Interviewer: The target is a MarR family transcriptional regulator: MKELEDLTIIEKEVLLVFCDANNFSLSSHIPLEAVKRRLRDLSPKLVKKAINLLLTNGFIMKHPTRHRITYQLTKKGLHSGNQIKLGISNL

The starting design is a 93-residue minibinder: SERRRREQRVLERLERRLRRLVEKERERLARAGSESDDDNRAIVHFVMRQVYEAGRERGLERRGERFVFRLLLDLGFDEDIIRFYQRRFFRRR

Predicted starting complex, target first:
């Protein structure tokens, strides 16, 4: 199971986009298209691979609704995103 | 001035952090034999976000904009890629 320090740069960037899209909230859940739209300027293949890695390593999780699957942060994902932001705030 | 010295220390710390992250990532990609333009774009995107957010928090957006351009050029990234993402993060409103 990978931790924050094991993530590649694209995996960290995708995690941060998830955090921004969910307003750093555990209760928010969003469709994957909202994340992909924010990452349009990056390779769709690399973004998809990073999303799958974040799922399998417990940074994000699926949140099925009646009409579609949405995605939300786990406690691990939110903590990891906050750790990245804290590094910026503590400069 | 005190403000300018503080801003310089912030940028120096940010530079050290970002160089370490980029060098680690490049070593990983080199070992995997898979460094590509797509990987370089992801690195530039991430670095731009970090500098933009740090600068916005501190009111040094323009100094941050010049800093990130110089840093990424020094690290060997393609100028057209740098300018593309710089416009995405630092454009004026």
């Amino acid at each position: 199971m990978k931790e924050l320090e094991d993530l590649t740069i694209i995996e960290k960037e995708v995690l941060l986009v998830f955090c921004d899209a969910n307003n750093f909230s555990l209760s928010s859940h969003i469709p994957l298209e909202a994340v992909k739209r924010r990452l349009r300027d990056l390779s769709p293949k690399l973004v998809k691979k990073a999303i799958n890695l974040l799922l399998t390593n417990g940074f994000i999780m699926k949140h099925p609704t009646r009409h579609r699957i949405t995605y939300q942060l786990t406690k691990k994902g939110l903590h990891s995103g906050n750790q990245i932001k804290l590094g910026i705030s503590n400069l | 001035s005190e403000r300018r010295r503080r801003e310089q220390r912030v940028l120096e710390r940010l530079e050290r952090r970002l160089r370490r992250l980029v060098e680690k990532e490049r070593e990983r990609l080199a070992r995997a034999g898979s460094e590509s333009d797509d990987d370089n774009r992801a690195i530039v995107h991430f670095v731009m976000r970090q500098v933009y957010e740090a600068g916005r928090e501190r009111g040094l957006e323009r100094r941050g904009e010049r800093f990130v351009f110089r840093l990424l050029l020094d690290l060997g990234f393609d100028e057209d890629i740098i300018r593309f993402y710089q416009r995405r993060f630092f454009r004026r409103r």

Where do they meet?

Designer: The binder's second helix lies across target Ile9, Ile10, Glu13 and Leu16. Its first helix reaches target Thr8, Gly87 and Leu91, and its fourth meets target Asp41. Every structure and outcome here is computed, with no binding measurements behind it.

Interviewer: Take each swap as the binder's, and its contact partners as the target's. What does Leu29→Val do?

Designer: Leu29, in the first helix, has no lasting target contact. The candidate underperforms in silico. Valine makes no lasting contact either, so the interface offers no explanation, though valine generally suits helices less well.

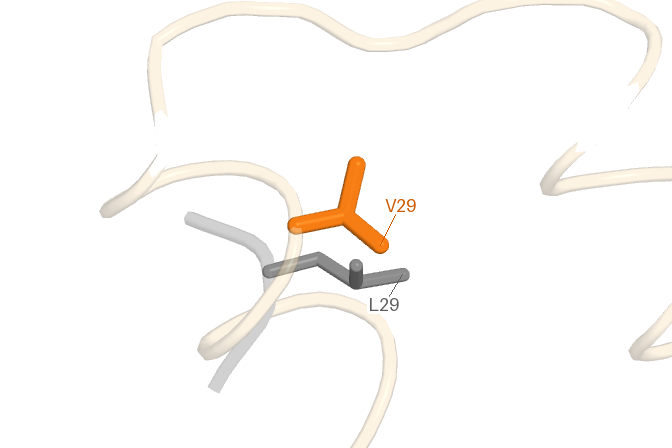
Leu29→Val, with the old side chain gray and the new orange; target residues, blue in close-ups, are too distant to appear here. Each close-up shows one of several predicted models, with close polar atoms joined by dashes; the text follows the consensus of the predictions, so the two can differ.

Interviewer: And Leu21→Lys/Glu53→Pro/Tyr85→Glu?

Designer: Leu21 grazes target Ile9 and Lys12, Glu53 sits near the like-charged Asp20, and Tyr85 rests against Asp41 and Leu42, hydrogen-bonding to the Asp41 backbone. Predicted affinity decreases sharply, and no reliable binding arrangement emerges. Proline may disrupt the second helix, and glutamate may repel Asp41, but the effects can't be separated.

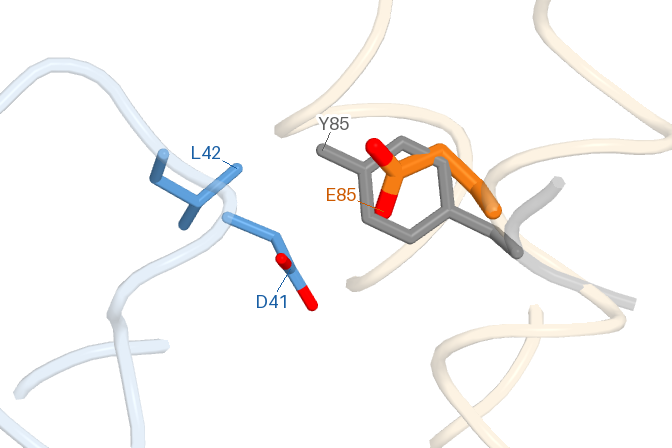
Tyr85→Glu, overlaid on the earlier design's pose, with target Asp41 and Leu42.

Interviewer: What about Arg13→Lys/His45→Ala/Arg49→His?

Designer: Arg13 hydrogen-bonds to the backbone of target Leu91. His45 bonds to Glu13 and touches Leu42, while Arg49 touches Leu16 and forms salt bridges with Glu13 and Asp20. The combination is predicted to impair binding. Lys13 loses the backbone bond, Ala45 hardly reaches Glu13, and His49 trades the salt bridges for a hydrogen bond to Glu13. This candidate alone can't tell us which matters.

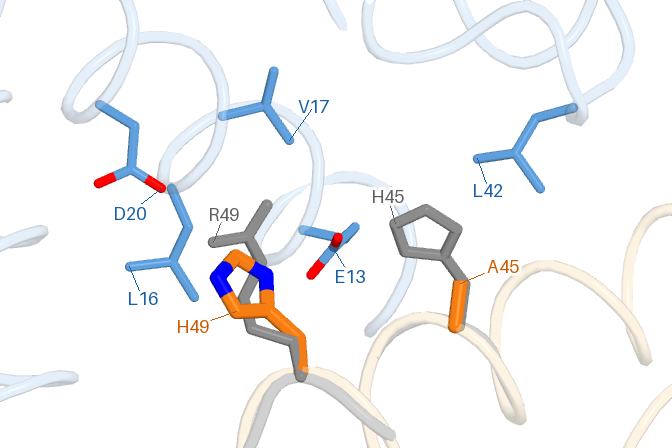
Arg49→His and His45→Ala, with target Glu13, Leu16, Asp20 and Leu42.

Interviewer: How does Ala42→Trp/His45→Lys/Phe46→Lys fare?

Designer: All sit in the second helix, where Ala42 meets target Ile10, His45 bonds to Glu13, and Phe46 covers Ile9, Lys12 and Glu13. The set is predicted to be strongly deleterious, and the binder can't be placed with confidence. Crowding Ile10 and putting charge against Ile9 are plausible causes.

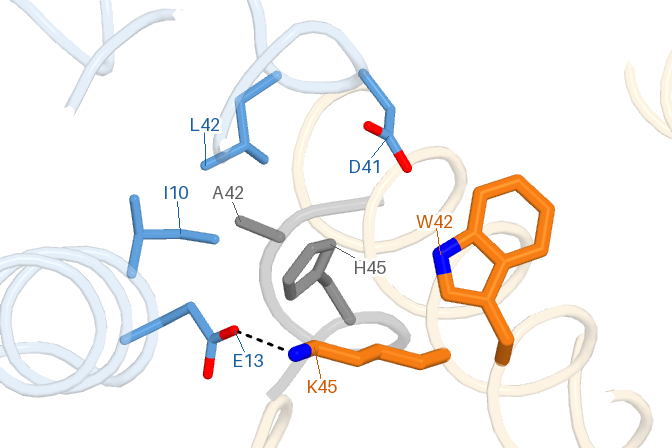
His45→Lys and Ala42→Trp, with target Ile10, Glu13, Asp41 and Leu42.

Interviewer: And Arg17→Lys?

Designer: Arg17, in the first helix, bonds to the backbone of target Gly87. The swap is predicted to be neutral. Lysine keeps that bond and adds one to the Asn90 backbone, but backbone bonds elsewhere disappear, perhaps cancelling the gain.

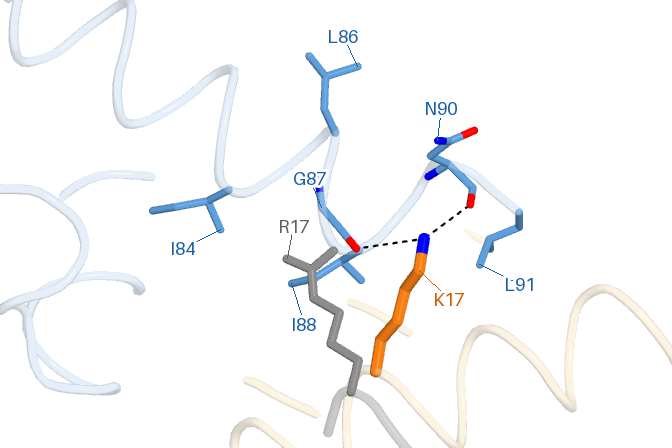
Arg17→Lys, with target Gly87, Ile88, Asn90 and Leu91.

Interviewer: What happens with Ser1→Asp/Ala42→Asp/Arg58→Tyr?

Designer: Ser1 has no stable partner, Ala42 touches target Ile10, and Arg58 lies against Leu91 while bonding to the Ile88 and Ser89 backbones. This candidate underperforms badly in silico, so the start remains the working design. Asp42 adds hydrogen bonds to target Ser43 and Tyr58 adds one to Leu91, yet other contacts vanish. Burying a charge beside Ile10 may be costly, though that swap isn't isolated.

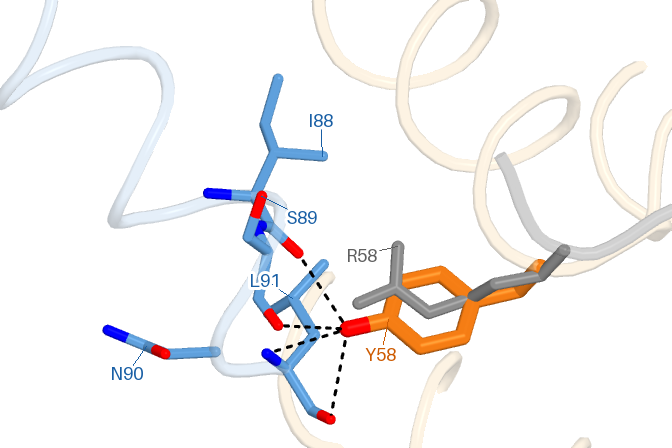
Arg58→Tyr, with target Ile88, Ser89, Asn90 and Leu91.

Interviewer: And Arg49→His alone?

Designer: Arg49 is the second-helix residue bridging target Glu13 and Asp20. Predicted affinity increases, and this becomes the working design. Histidine gives up the salt bridges but hydrogen-bonds to Glu13 and still fits against Glu13 and Leu16. A compact ring may suit this partly polar, partly greasy spot better than a long, flexible chain.

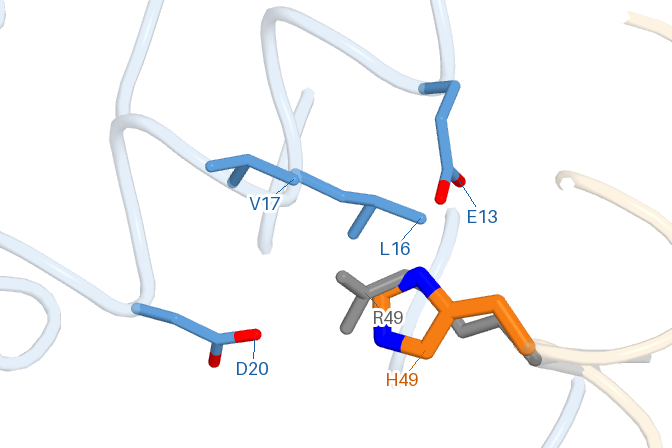
Arg49→His, with target Glu13, Leu16, Val17 and Asp20.

Interviewer: From there, what does His49→Asn do?

Designer: His49 has that hydrogen bond plus the packing against target Glu13 and Leu16. The swap is predicted to impair binding severely. Asparagine keeps the bond but loses the packing, suggesting that a hydrogen bond alone is insufficient here.

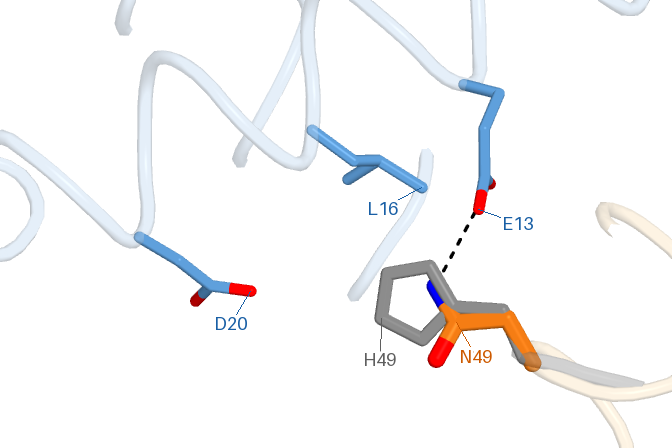
His49→Asn, with target Glu13, Leu16 and Asp20.

Interviewer: And Gln50→Met?

Designer: Gln50, next along the helix, leans on target Ile88. Predicted affinity is essentially unchanged, and the swap isn't kept. Methionine reaches Leu16 as well as Ile88, apparently for little net benefit.

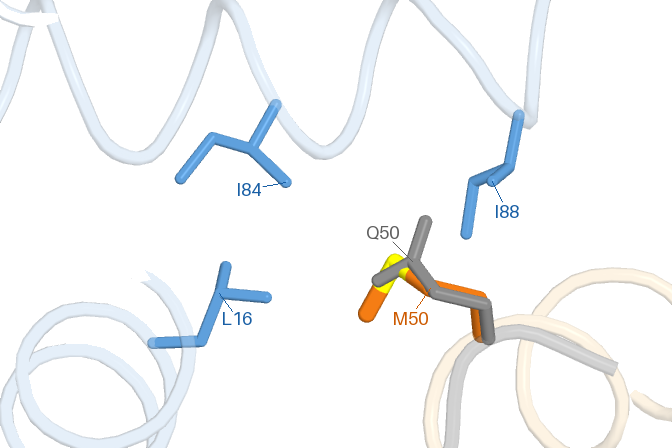
Gln50→Met, with target Leu16, Ile84 and Ile88.

Interviewer: What about Asp39→Asn/Gln50→Leu/Arg92→Asp?

Designer: Asp39 brushes target Leu46, Gln50 touches Ile88, and Arg92, in a loop, has no lasting partner. The candidate outperforms the working design in silico, and all three swaps carry forward. Their own contacts stay much the same, but binder Leu21 now meets target Ile9, and binder Phe46 reaches target Ile84. Leucine may suit the hydrophobic Ile88 better, although methionine's neutral prediction argues against greasiness alone, and the other swaps could contribute.

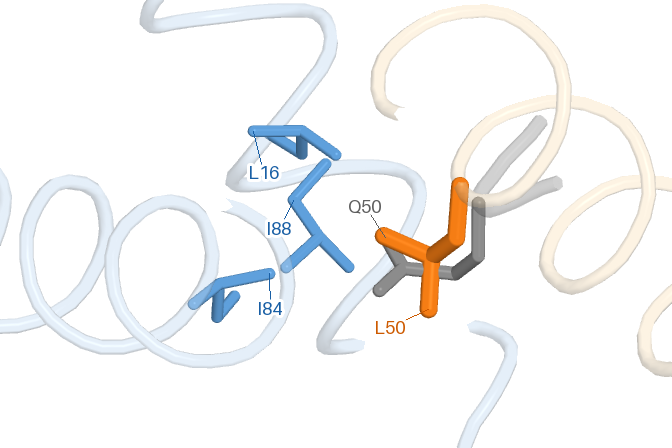
Gln50→Leu, with target Leu16, Ile84 and Ile88.

Interviewer: How does Phe46→Met compare?

Designer: Phe46 now spans target Ile9, Lys12, Glu13 and Ile84. Predicted affinity decreases steeply. Methionine retains the first three but misses Ile84, and contacts shift elsewhere. The broad aromatic ring probably fills this space better.

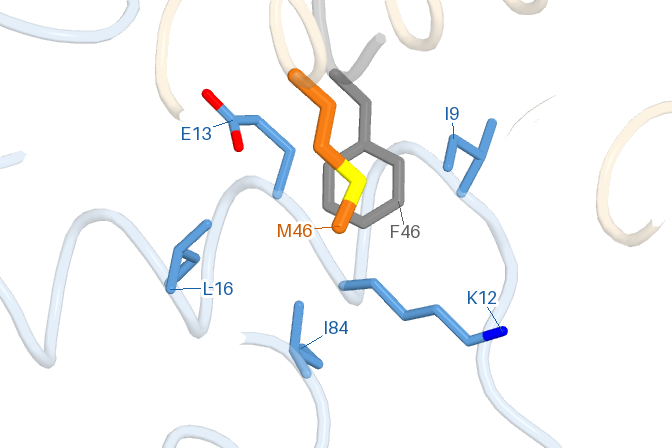
Phe46→Met, with target Ile9, Lys12, Glu13 and Ile84.

Interviewer: And Arg13→Lys alone?

Designer: Arg13, in the first helix, touches target Leu91 and bonds to its backbone. The prediction is neutral, so arginine stays. Lysine keeps only the packing, so the bond seems dispensable. That points to His45→Ala as the liability in the earlier trio, though the surrounding design differs.

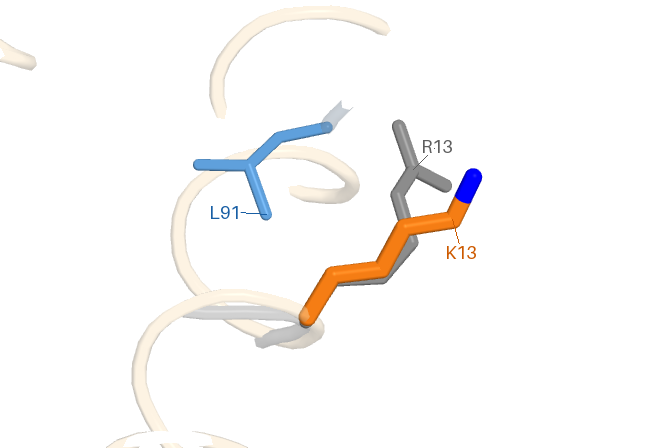
Arg13→Lys, with target Leu91.

Interviewer: What does Glu25→Lys do?

Designer: Glu25, further along that helix, nestles against target Thr8 and Ile9 and bonds to the Ile9 backbone. Reversing its charge is predicted to be highly deleterious. Lysine bonds to the Leu7 backbone instead and approaches target Lys12. Charge repulsion and the loss of a hydrogen-bond acceptor likely both contribute.

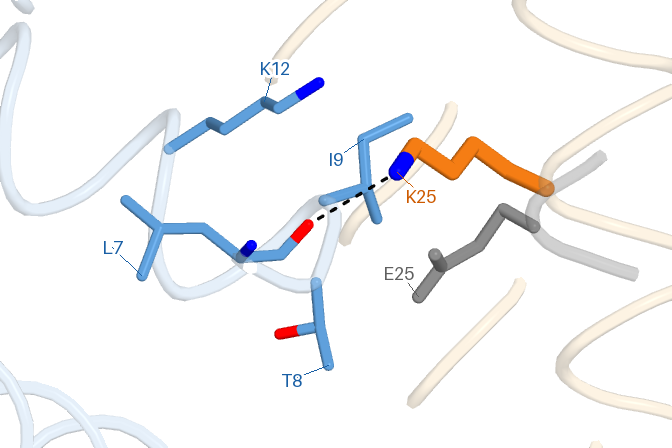
Glu25→Lys, with target Leu7, Thr8, Ile9 and Lys12.

Interviewer: And Tyr85→Leu?

Designer: Tyr85, in the fourth helix, contacts target Asp41 and bonds to its backbone. The candidate roughly matches the working design in silico and isn't adopted. Leucine holds the contact without the bond, so packing may be enough here.

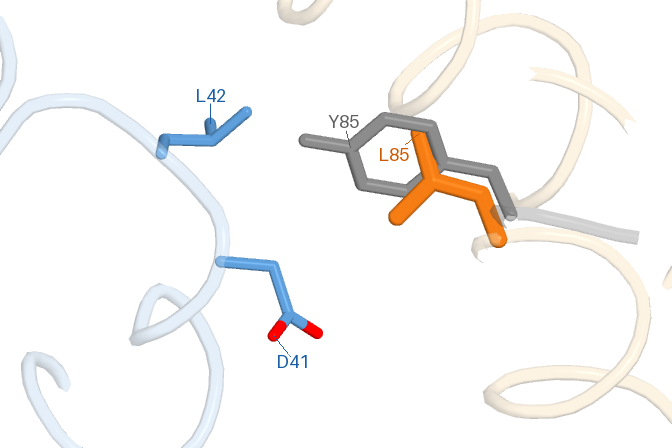
Tyr85→Leu, with target Asp41 and Leu42.

Interviewer: What about Arg17→Lys/His45→Lys/Glu53→Leu?

Designer: Arg17 now bonds to the backbones of target Gly87 and Asn90, His45 bonds to Glu13, and Glu53 neighbours Asp20. Together the swaps are predicted to impair binding. Lys17 loses the Asn90 bond, Leu53 touches target Leu16 and Lys85, and Lys45 gains a salt bridge to Asp41 but no longer bonds to Glu13. Every candidate replacing His45 underperforms in silico, which suggests that bond matters, though other swaps always accompany the change.

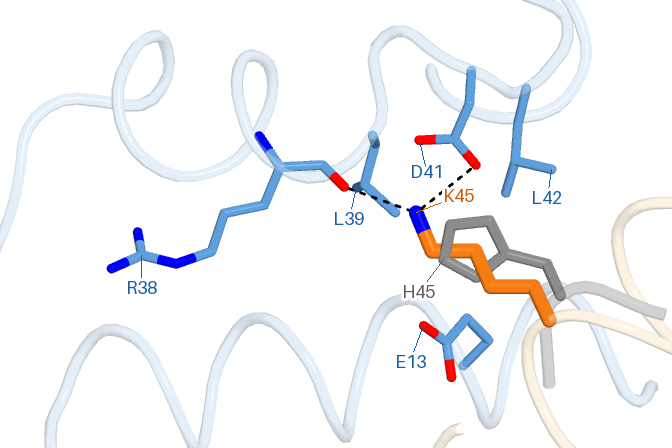
His45→Lys, with target Glu13, Arg38, Asp41 and Leu42.

Interviewer: And Arg58→His?

Designer: Arg58, in the second helix, bonds to the backbones of target Ile88 and Ser89 and touches Leu91. Predicted affinity holds about level, and arginine stays. Histidine keeps the Ile88 bond and Leu91 contact, which may suffice.

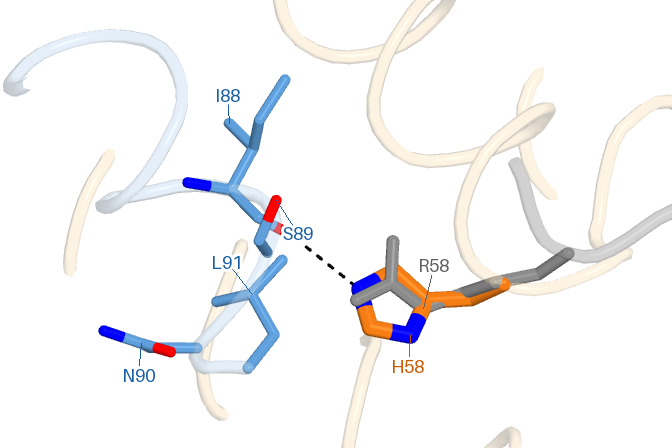
Arg58→His, with target Ile88, Ser89, Asn90 and Leu91.

Interviewer: Which design comes out best overall?

Designer: The one carrying Asp39→Asn/Arg49→His/Gln50→Leu/Arg92→Asp. It far outperforms the start in silico, with a confidently modelled interface. Its sequence is: SERRRREQRVLERLERRLRRLVEKERERLARAGSESDDNNRAIVHFVMHLVYEAGRERGLERRGERFVFRLLLDLGFDEDIIRFYQRRFFRDR

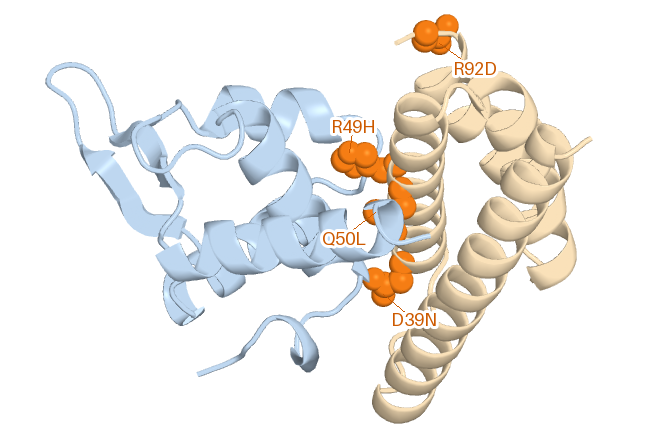
The final complex, with the target pale blue, the binder pale orange and side chains differing from the start as orange spheres.

Interviewer: So what does this target want from a binder?

Designer: The predictions favor an aromatic ring at binder position 46, spanning target Ile9 and Ile84, and glutamate at 25, bonding to the Ile9 backbone. At 49 they favor histidine, which packs against target Leu16 and, in the final model, bonds to both Glu13 and Asp20. Less directly, they support histidine at 45, a small uncharged residue at 42 and leucine at 50. Binder positions 13, 17, 58 and 85 each tolerate a swap that preserves packing.

They argue against positive charge near target Lys12, against losing ring packing at binder positions 46 and 49, and, more tentatively, against proline within the second helix. Extra hydrogen bonds alone don't guarantee higher predicted affinity; the centre of this site seems to need them paired with a close fit.